A lone tryptophan sits on a helix of the target, a DUF1292 domain-containing protein from Paenibacillaceae, amid a surface rich in glutamate and aspartate. All structures and binding effects described here are computed rather than measured, and they may be mistaken.

Target sequence: MMRIERLNRLKETYGREIELIDGEGGTETFELLAEYRVGDAVYAALQTPDMRRNDEIAFFRVETRDDGSFELADIEDEDEWETAAEGYDELIFEESAGDRGSLE

Starting minibinder, 68 residues: SLEFLLNADIYEITLEPIEEKNGEILYKLRIKFRDKKGNKQLLIIRILVKDGKIIGIYISFFYYIPAQ

Modelled complex:
């Protein structure tokens, strides 16, 4: 059975905001919404204020470099993107459902 | 609003029961479509039903943002 688990490594390392370099060489500051594991992969959900106004969330794959630092890689495969998005949705739903008791 | 679905290029719709407890059944409705620019969008609607009545609706919307 596959489980989705919230992680806190990015938050502990970078805090609540992460700066990313856009495709034109500029920087953009994202709020870190969540880091979570789905199966063998780790994803991050990030959002700017403009994206929040448009109900958009950016998903990245979290990769660990040899020196232990983290890299946020683009998800170019649509099926992998679906996995990341559905994983985030399940994470948030499960966390909100905890107040109502577990459904079994 | 969900009015945009009337003109959306929907390519997948699934509805499945995912949990049952205390006489309540939780359904997960997934709607996958492409907007006019061809970008994939994922709409997830959770519907909580008790005694044949909808008692909760929870909506999540995800928009694919392709890499540059």
């Amino acid at each position: 059975m596959m489980r989705i688990e919230r992680l806190n490594r990015l938050k502990e390392t970078y805090g609540r905001e992460i700066e990313l370099i856009d495709g034109e060489g500029g920087t953009e500051t994202f709020e870190l919404l969540a880091e979570y594991r789905v199966g063998d992969a780790v994803y991050a959900a990030l959002q700017t204020p403009d994206m929040r106004r448009n109900d958009e969330i950016a998903f990245f794959r979290v990769e660990t470099r040899d020196d232990g630092s983290f890299e946020l890689a683009d998800i170019e495969d649509e099926d992998e993107w679906e996995t990341a998005a559905e994983g985030y949705d399940e994470l948030i739903f499960e966390e909100s459902a905890g107040d109502r008791g577990s459904l079994e | 609003s969900l009015e945009f679905l009337l003109n959306a290029d929907i390519y997948e719709i699934t509805l499945e029961p995912i949990e049952e407890k205390n006489g309540e059944i939780l359904y997960k409705l997934r709607i996958k479509f492409r907007d006019k620019k061809g970008n994939k969008q994922l709409l997830i609607i959770r519907i909580l039903v008790k005694d044949g009545k909808i008692i909760g609706i929870y909506i999540s919307f995800f928009y694919y943002i392709p890499a540059q």

Each mutant is compared with the parent sequence, meaning the best design up to that point.

## Mutant 1: L26A

Modeling suggests that, upon L26A, the binder retains its affinity for the target. Binder Leu26 rests against target Phe93, which alanine no longer reaches. Binder Tyr58 picks up contact with that ring, possibly compensating. The edit is not kept.

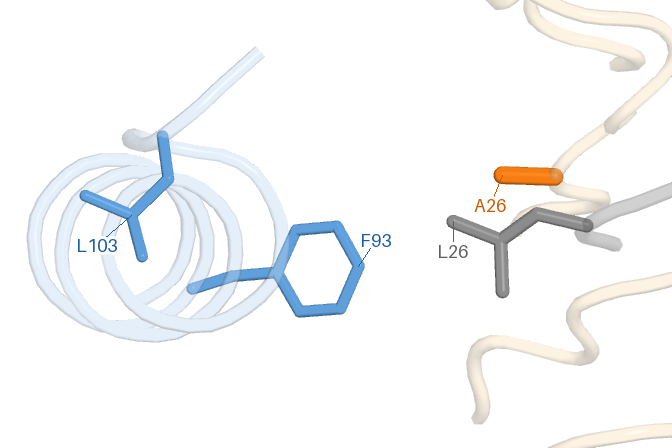
L26A with target Phe93 and Leu103; the old side chain is gray, the new one orange and target residues blue. The close-ups each come from a single predicted structure, whose polar contacts are dashed; the text counts only contacts that most of the models share.

## Mutant 2: Y58F

Basically, Y58F pushes predicted binding neither up nor down. Neither ring holds a lasting contact with the target, so the hydroxyl appears to have no interface role in this pose. Tyrosine stays.

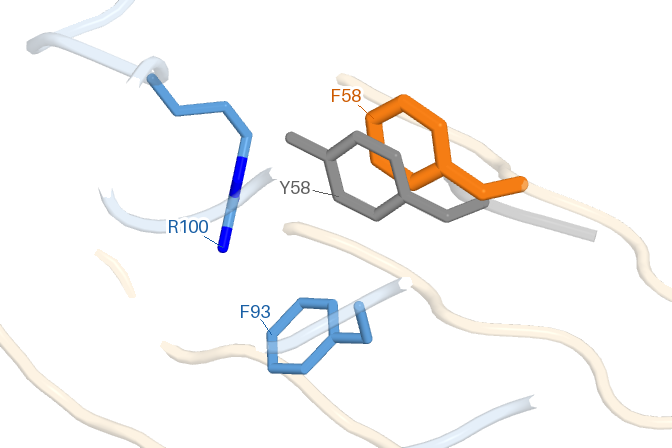
Y58F with target Phe93 and Arg100.

## Mutant 3: Y63W

With Y63W in place, computed binding stays level. Binder Tyr63 only grazes target Glu56, Ile57 and Trp81. The larger indole settles against Glu56 without evident benefit, and the edit is dropped.

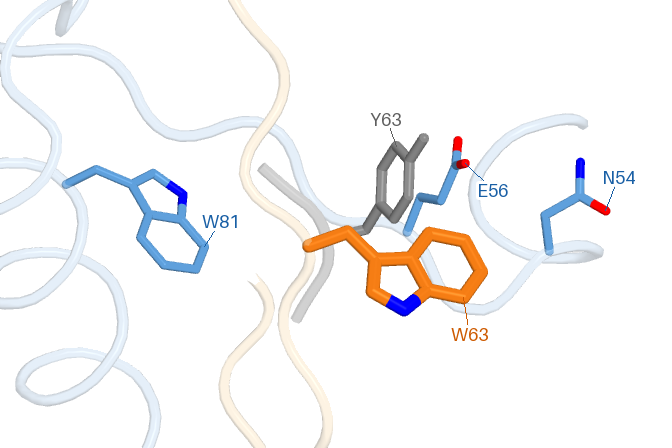
Y63W with target Asn54, Glu56 and Trp81.

## Mutant 4: K32Y, R46V, Y58Q

With K32Y, R46V and Y58Q in place, the binder is predicted to underperform the parent sequence. In the parent, Lys32 pairs with target Glu82, Arg46 pairs with target Asp89 and Glu90 while leaning on Phe93, and Tyr58 has no regular partner. The mutant cannot be placed reliably and is set aside. Removing positive charges from an acidic interface is a plausible cause, though no edit is isolated.

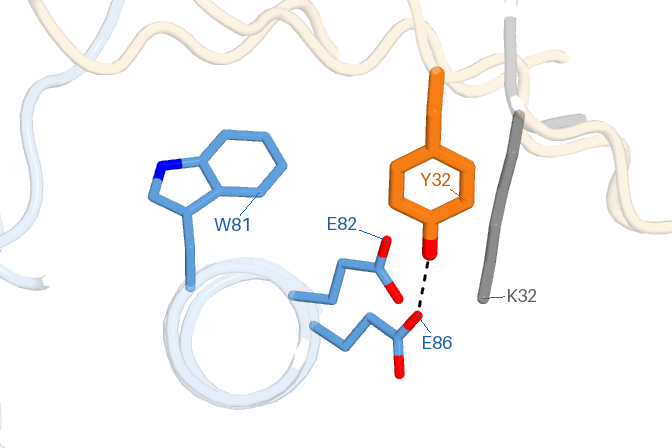
K32Y with target Trp81, Glu82 and Glu86.

## Mutant 5: E3S

E3S is evaluated for its effect on binding, and the prediction is neutral. This position lies in the binder's first helix, where neither glutamate nor serine engages the target. The parent sequence stands.

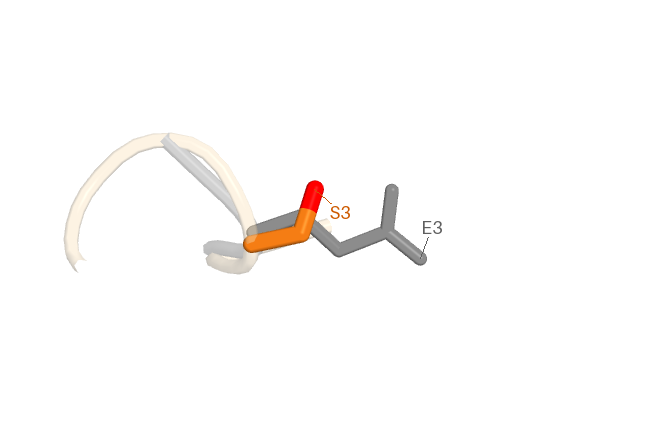
E3S, with the old binder laid onto the new pose and no target residue near enough to draw.

## Mutant 6: I44R, L48E, Y64L

Modeling suggests that, upon I44R, L48E and Y64L, the binder loses affinity. Binder Ile44 lies against target Asp89, while binder Leu48 makes no lasting contact. Binder Tyr64 covers target Glu78 and Trp81 and hydrogen-bonds to the Glu76 backbone. Losing that ring or crowding position 44 could be costly, but the mutant's pose is too uncertain to tell. None of the edits is kept.

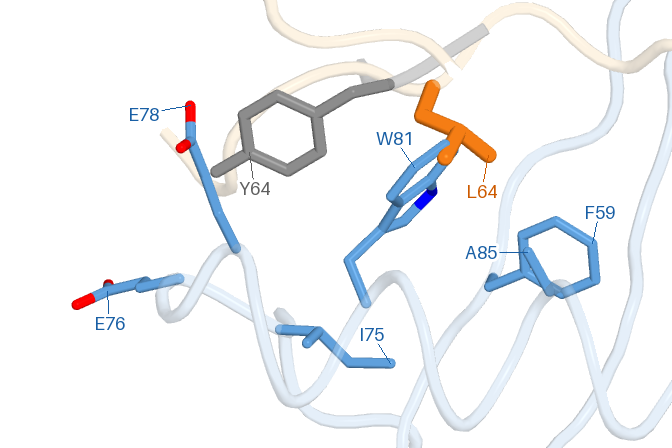
Y64L, laid onto the earlier design's pose, with target residues including Glu76, Glu78 and Trp81.

## Mutant 7: K28N, R46D, F62H

Basically, K28N, R46D and F62H push predicted binding sharply downward. No dependable pose emerges, so the reasons are inferred from the parent sequence, which stays. R46D puts an acid where arginine pairs with target Asp89 and Glu90. F62H puts a more polar ring into the largely hydrophobic patch of target Phe59, Trp81, Ala85 and Tyr88. Binder Lys28 only skims the target and probably matters less.

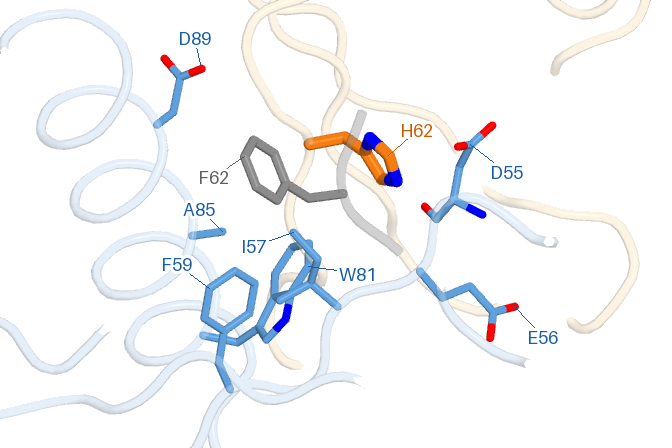
F62H, laid onto the earlier design's pose, with target residues including Phe59, Trp81, Ala85 and Asp89.

## Mutant 8: E19F, K28R, K32G

With E19F, K28R and K32G in place, modeled binding stays level. None of the new residues holds on to the target, and glycine gives up the salt bridge from binder Lys32 to target Glu82. That bridge seems dispensable, perhaps because binder Lys40 gains one with target Asp79. The edits are not carried forward.

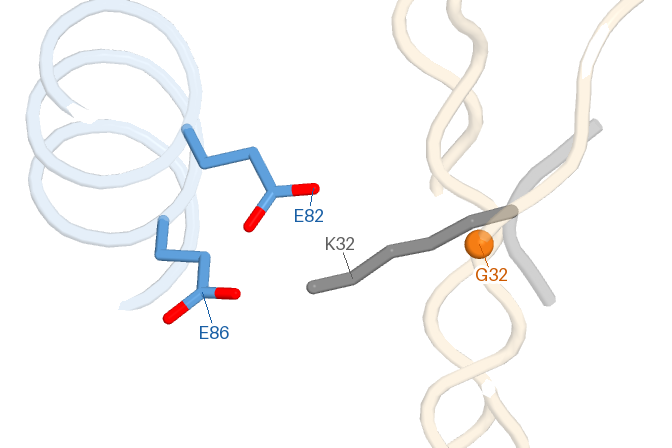
K32G with target Glu82 and Glu86.

## Mutant 9: K21I, I44R, I65L

With K21I, I44R and I65L in place, the binder is expected to underperform the parent sequence. In the parent, Ile44 touches target Asp89, Ile65 touches target Ala58, and Lys21 has no steady partner. The mutant's pose is unresolved, and it is discarded. Both mutants carrying I44R fall behind, hinting that arginine fits poorly here despite the nearby acids, although other edits accompany it each time.

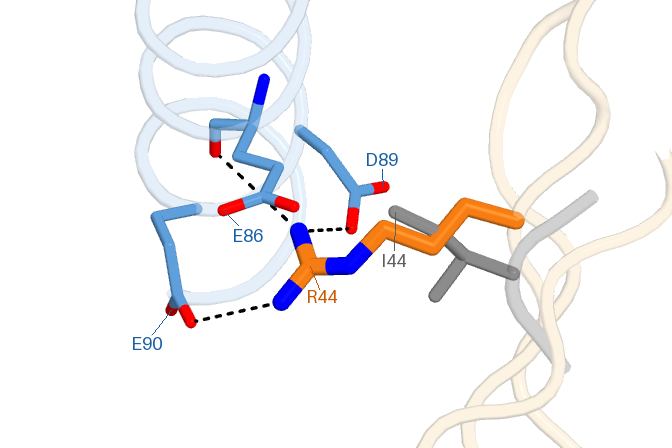
I44R with target Glu86, Asp89 and Glu90.

## Mutant 10: Y64F

Y64F is evaluated for its effect on binding, and the computed call is neutral. Phenylalanine loses the hydrogen bond to the target's Glu76 backbone but still lies against Glu78 and Trp81. In this pose the ring appears to matter more than its hydroxyl. Tyrosine remains.

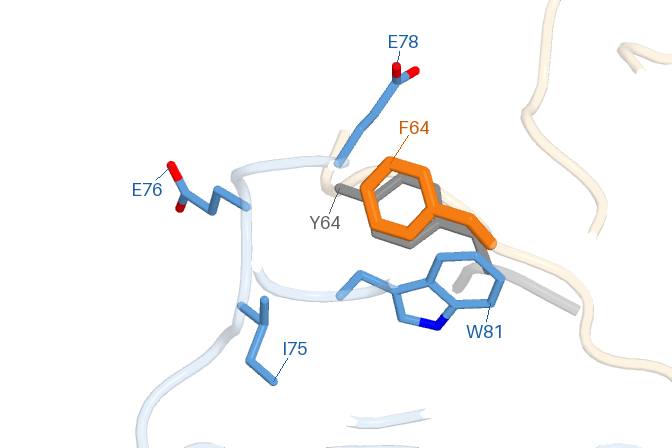
Y64F with target Ile75, Glu76, Glu78 and Trp81.

## Mutant 11: F61P

Modeling suggests that, upon F61P, the binder gains a great deal of affinity. This loop residue's own contacts do not explain it: phenylalanine merely brushes target Asp55, and proline merely brushes Asp89. Proline restricts the backbone, however, and may reshape the approach to the binder's last strand.

The pose shifts. Binder Lys28 and Lys32 now pair with target Glu86 and Glu78 respectively, and binder Tyr58 meets target Phe93, while binder Arg34 loses its bridge to Glu78. Binder Phe62 leaves the hydrophobic patch, Tyr64 moves to target Asp55 and Glu56, and Ile65 takes over target Glu78 and Trp81. This mutant becomes the parent sequence.

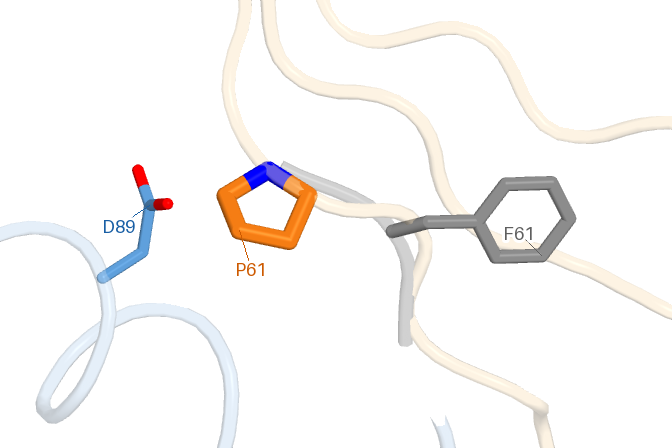
F61P with target Asp89.

## Mutant 12: R46K, F62K, Y64K

Basically, R46K, F62K and Y64K push predicted binding upward. Binder Lys46 keeps arginine's contacts with target Asp89, Glu90 and Phe93, and position 62 still only grazes target Asp55. Binder Lys64 adds a salt bridge to target Glu56, and binder Tyr63 gains contact with target Ile57. Lysines plausibly suit this acidic stretch better than aromatic rings, though the credit cannot be divided. All three edits are carried forward.

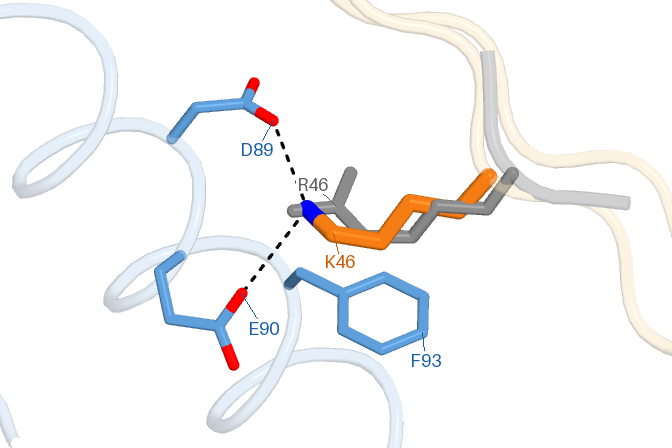
R46K with target Asp89, Glu90 and Phe93.

## Mutant 13: I65R

With I65R in place, computed binding rises. Like isoleucine, arginine lies against target Glu78 and Trp81, but its charged tip also forms a salt bridge with Glu78 and a hydrogen bond to the Glu76 backbone. Binder Gln41 gains a hydrogen bond to target Glu56.

These gains apparently outweigh the costs: binder Lys32 releases target Glu78, binder Pro66 leaves target Trp81, and binder Asp35 comes near the like-charged target Glu56. The edit joins the parent sequence.

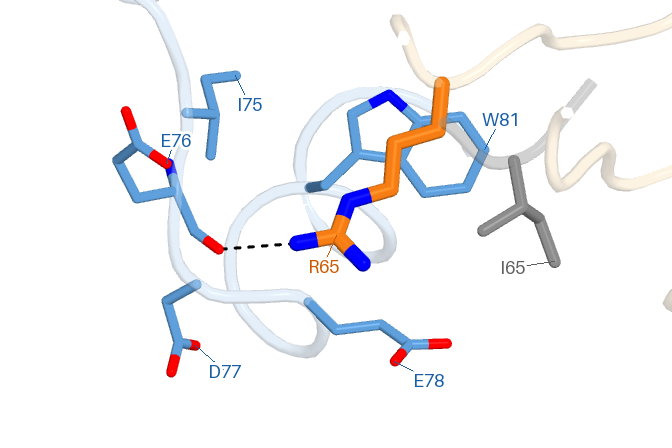
I65R with target Ile75, Glu76, Asp77, Glu78 and Trp81.

## Mutant 14: K21N

With K21N in place, the binder is predicted to match the parent sequence. Binder Lys21 has only a glancing contact with Glu104 at the target's C-terminus, and asparagine has none that lasts, so there seems little to lose. Lysine stays.

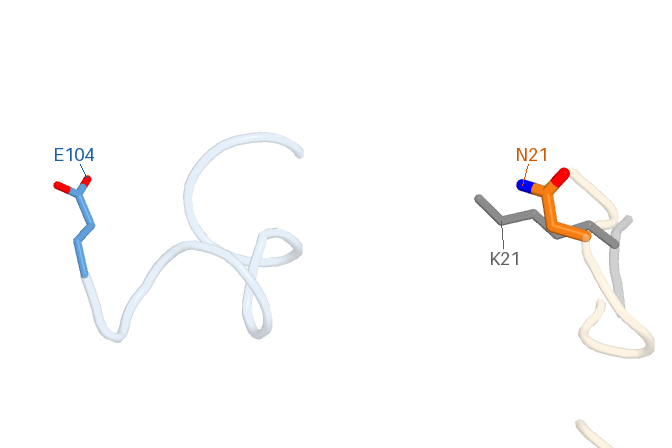
K21N with target Glu104.

## Mutant 15: I44S, P61Y, K64R

I44S, P61Y and K64R are evaluated together for their effect on binding, and the prediction is strongly unfavorable. Binder Ser44 trades packing against target Glu86 and Asp89 for a hydrogen bond to Asp89. Binder Tyr61 keeps the contact that proline now makes with target Asp55, but not that with Ile57. Binder Arg64 moves to target Trp81, giving up the Glu56 salt bridge and a backbone hydrogen bond with Ile57. The shifted pose suggests disturbed strand pairing, and the edits are dropped.

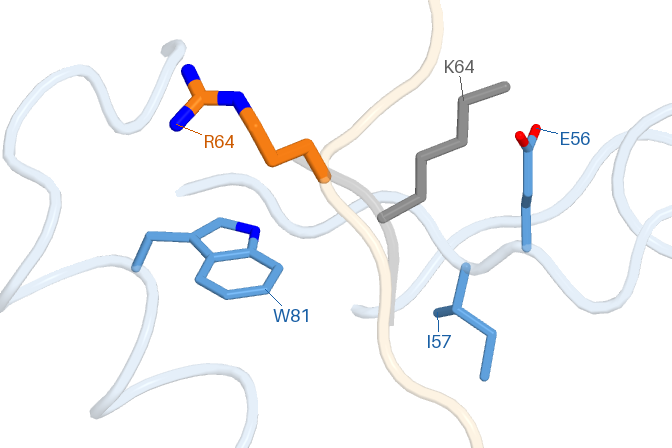
K64R with target Glu56, Ile57 and Trp81.

## Mutant 16: K28N, K46Y, P61R

Modeling suggests that, upon K28N, K46Y and P61R, the binder loses affinity. Binder Asn28 lets go of target Glu86. Binder Tyr46 still meets target Phe93 and hydrogen-bonds to Asp89, but lacks lysine's salt bridges to Asp89 and Glu90. Binder Arg61 gains a bridge to target Asp55, yet the pose shifts and binder Arg30 parts from target Glu82. Lost charge pairs and a looser loop may both contribute. The parent sequence is unchanged.

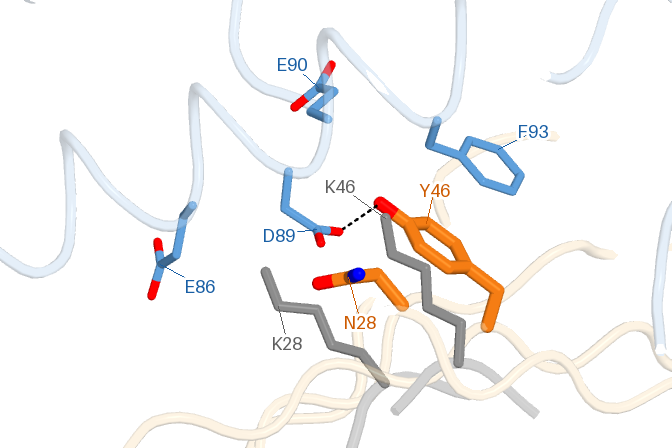
K46Y and K28N with target Glu86, Asp89, Glu90 and Phe93.

## Mutant 17: P61H, Y63W, K64W

Basically, P61H, Y63W and K64W push expected binding steeply downward. In the parent sequence, Tyr63 now fills the target's hydrophobic patch and Lys64 pairs with target Glu56. The mutant has no trustworthy pose, so added bulk, lost charge and the missing proline are all candidate causes. The earlier tolerance of Y63W belongs to a different pose and need not apply. None of the edits is kept.

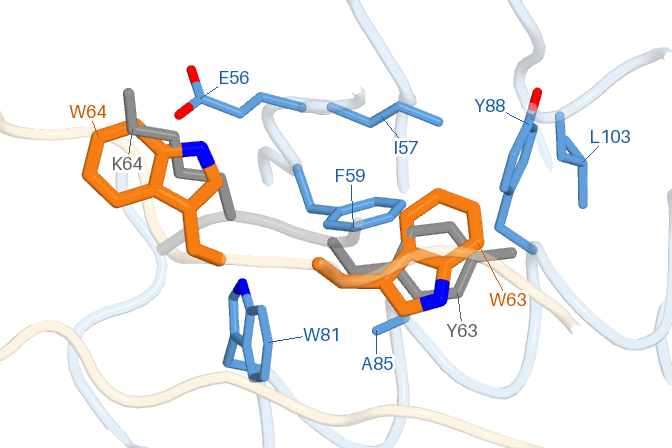
Y63W and K64W with target residues including Glu56, Ile57, Phe59, Trp81 and Tyr88.

## Mutant 18: K46R, K62F, K64F

With K46R, K62F and K64F in place, predicted binding falls sharply. Backbone hydrogen bonds to target Asp55 and Ile57 survive, but the phenylalanines lose the lysines' links to the target's Asn54 backbone and Glu56 carboxylate. Binder Arg46 pairs with target Asp89 but not Glu90, and binder Arg65 loses its bridge to target Glu78. New packing against target Met51 and Asp55 seems a poor substitute for these polar contacts. The lysines stay.

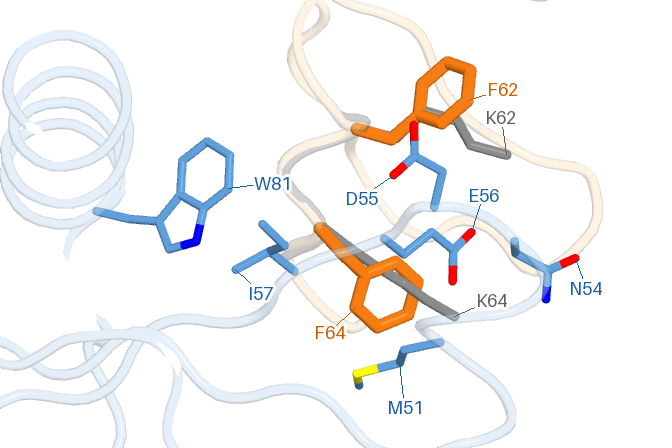
K62F and K64F with target residues including Met51, Asn54, Asp55, Glu56 and Ile57.

## Mutant 19: Y63L

With Y63L in place, the binder is computed to underperform the parent sequence. Binder Tyr63 nestles among target Ile57, Phe59, Trp81, Ala85 and Tyr88 and hydrogen-bonds to Asp89. Leucine reaches only Phe59 and Ala85, suggesting that the patch rewards tyrosine's size and perhaps its hydroxyl. Tyrosine is retained.

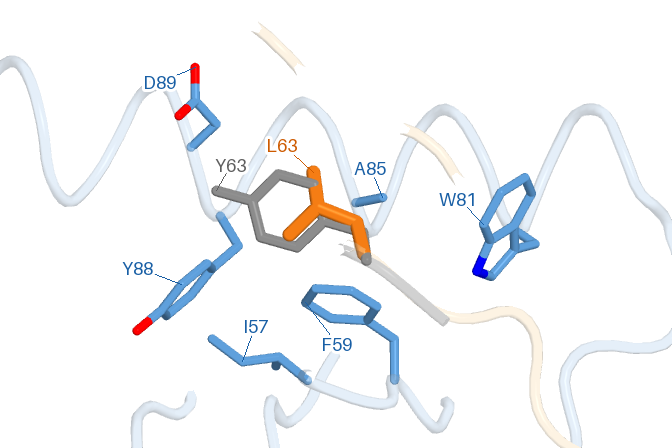
Y63L with target Ile57, Phe59, Trp81, Ala85, Tyr88 and Asp89.

## What the target wants

The best design is mutant 13, which carries R46K, F61P, F62K, Y64K and I65R and is predicted to bind far better than the starting design.

Final sequence: SLEFLLNADIYEITLEPIEEKNGEILYKLRIKFRDKKGNKQLLIIKILVKDGKIIGIYISPKYKRPAQ

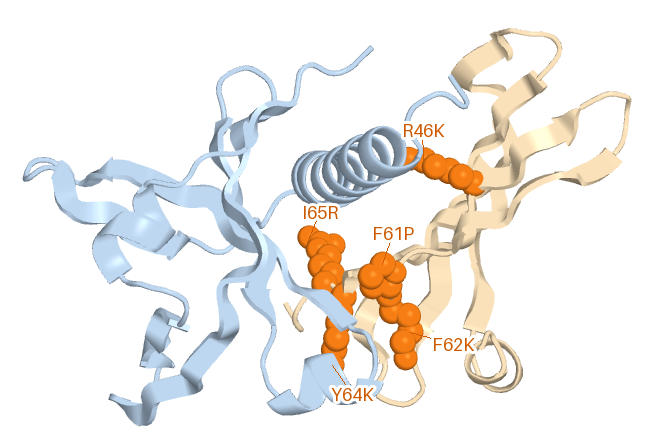
The whole final complex, with the target pale blue, the binder pale orange and side chains that differ from the start as orange spheres.

The predictions favor proline at binder position 61, followed by a strand whose backbone pairs with target Asp55 and Ile57. On that strand they favor tyrosine at 63, filling the patch beside target Trp81, flanked by lysines at 62 and 64 facing target Asn54 and Glu56. Arginine at 65 suits target Trp81 and Glu78 by combining packing with charge.

Along the target helix, the favored binder has aliphatic Leu42 and Ile44, bordered by basic residues at 28, 30, 32, 40 and 46. Binder Lys46 serves target Asp89 and Glu90 and joins binder Leu26 and Tyr58 around target Phe93.

The predictions disfavor leucine at binder position 63. On the weaker evidence of combined edits, they also argue against replacing Pro61, removing the positive charge at 46, putting arginine or serine at 44, and placing aromatic rings at 62 and 64 once those positions face the target's acidic edge.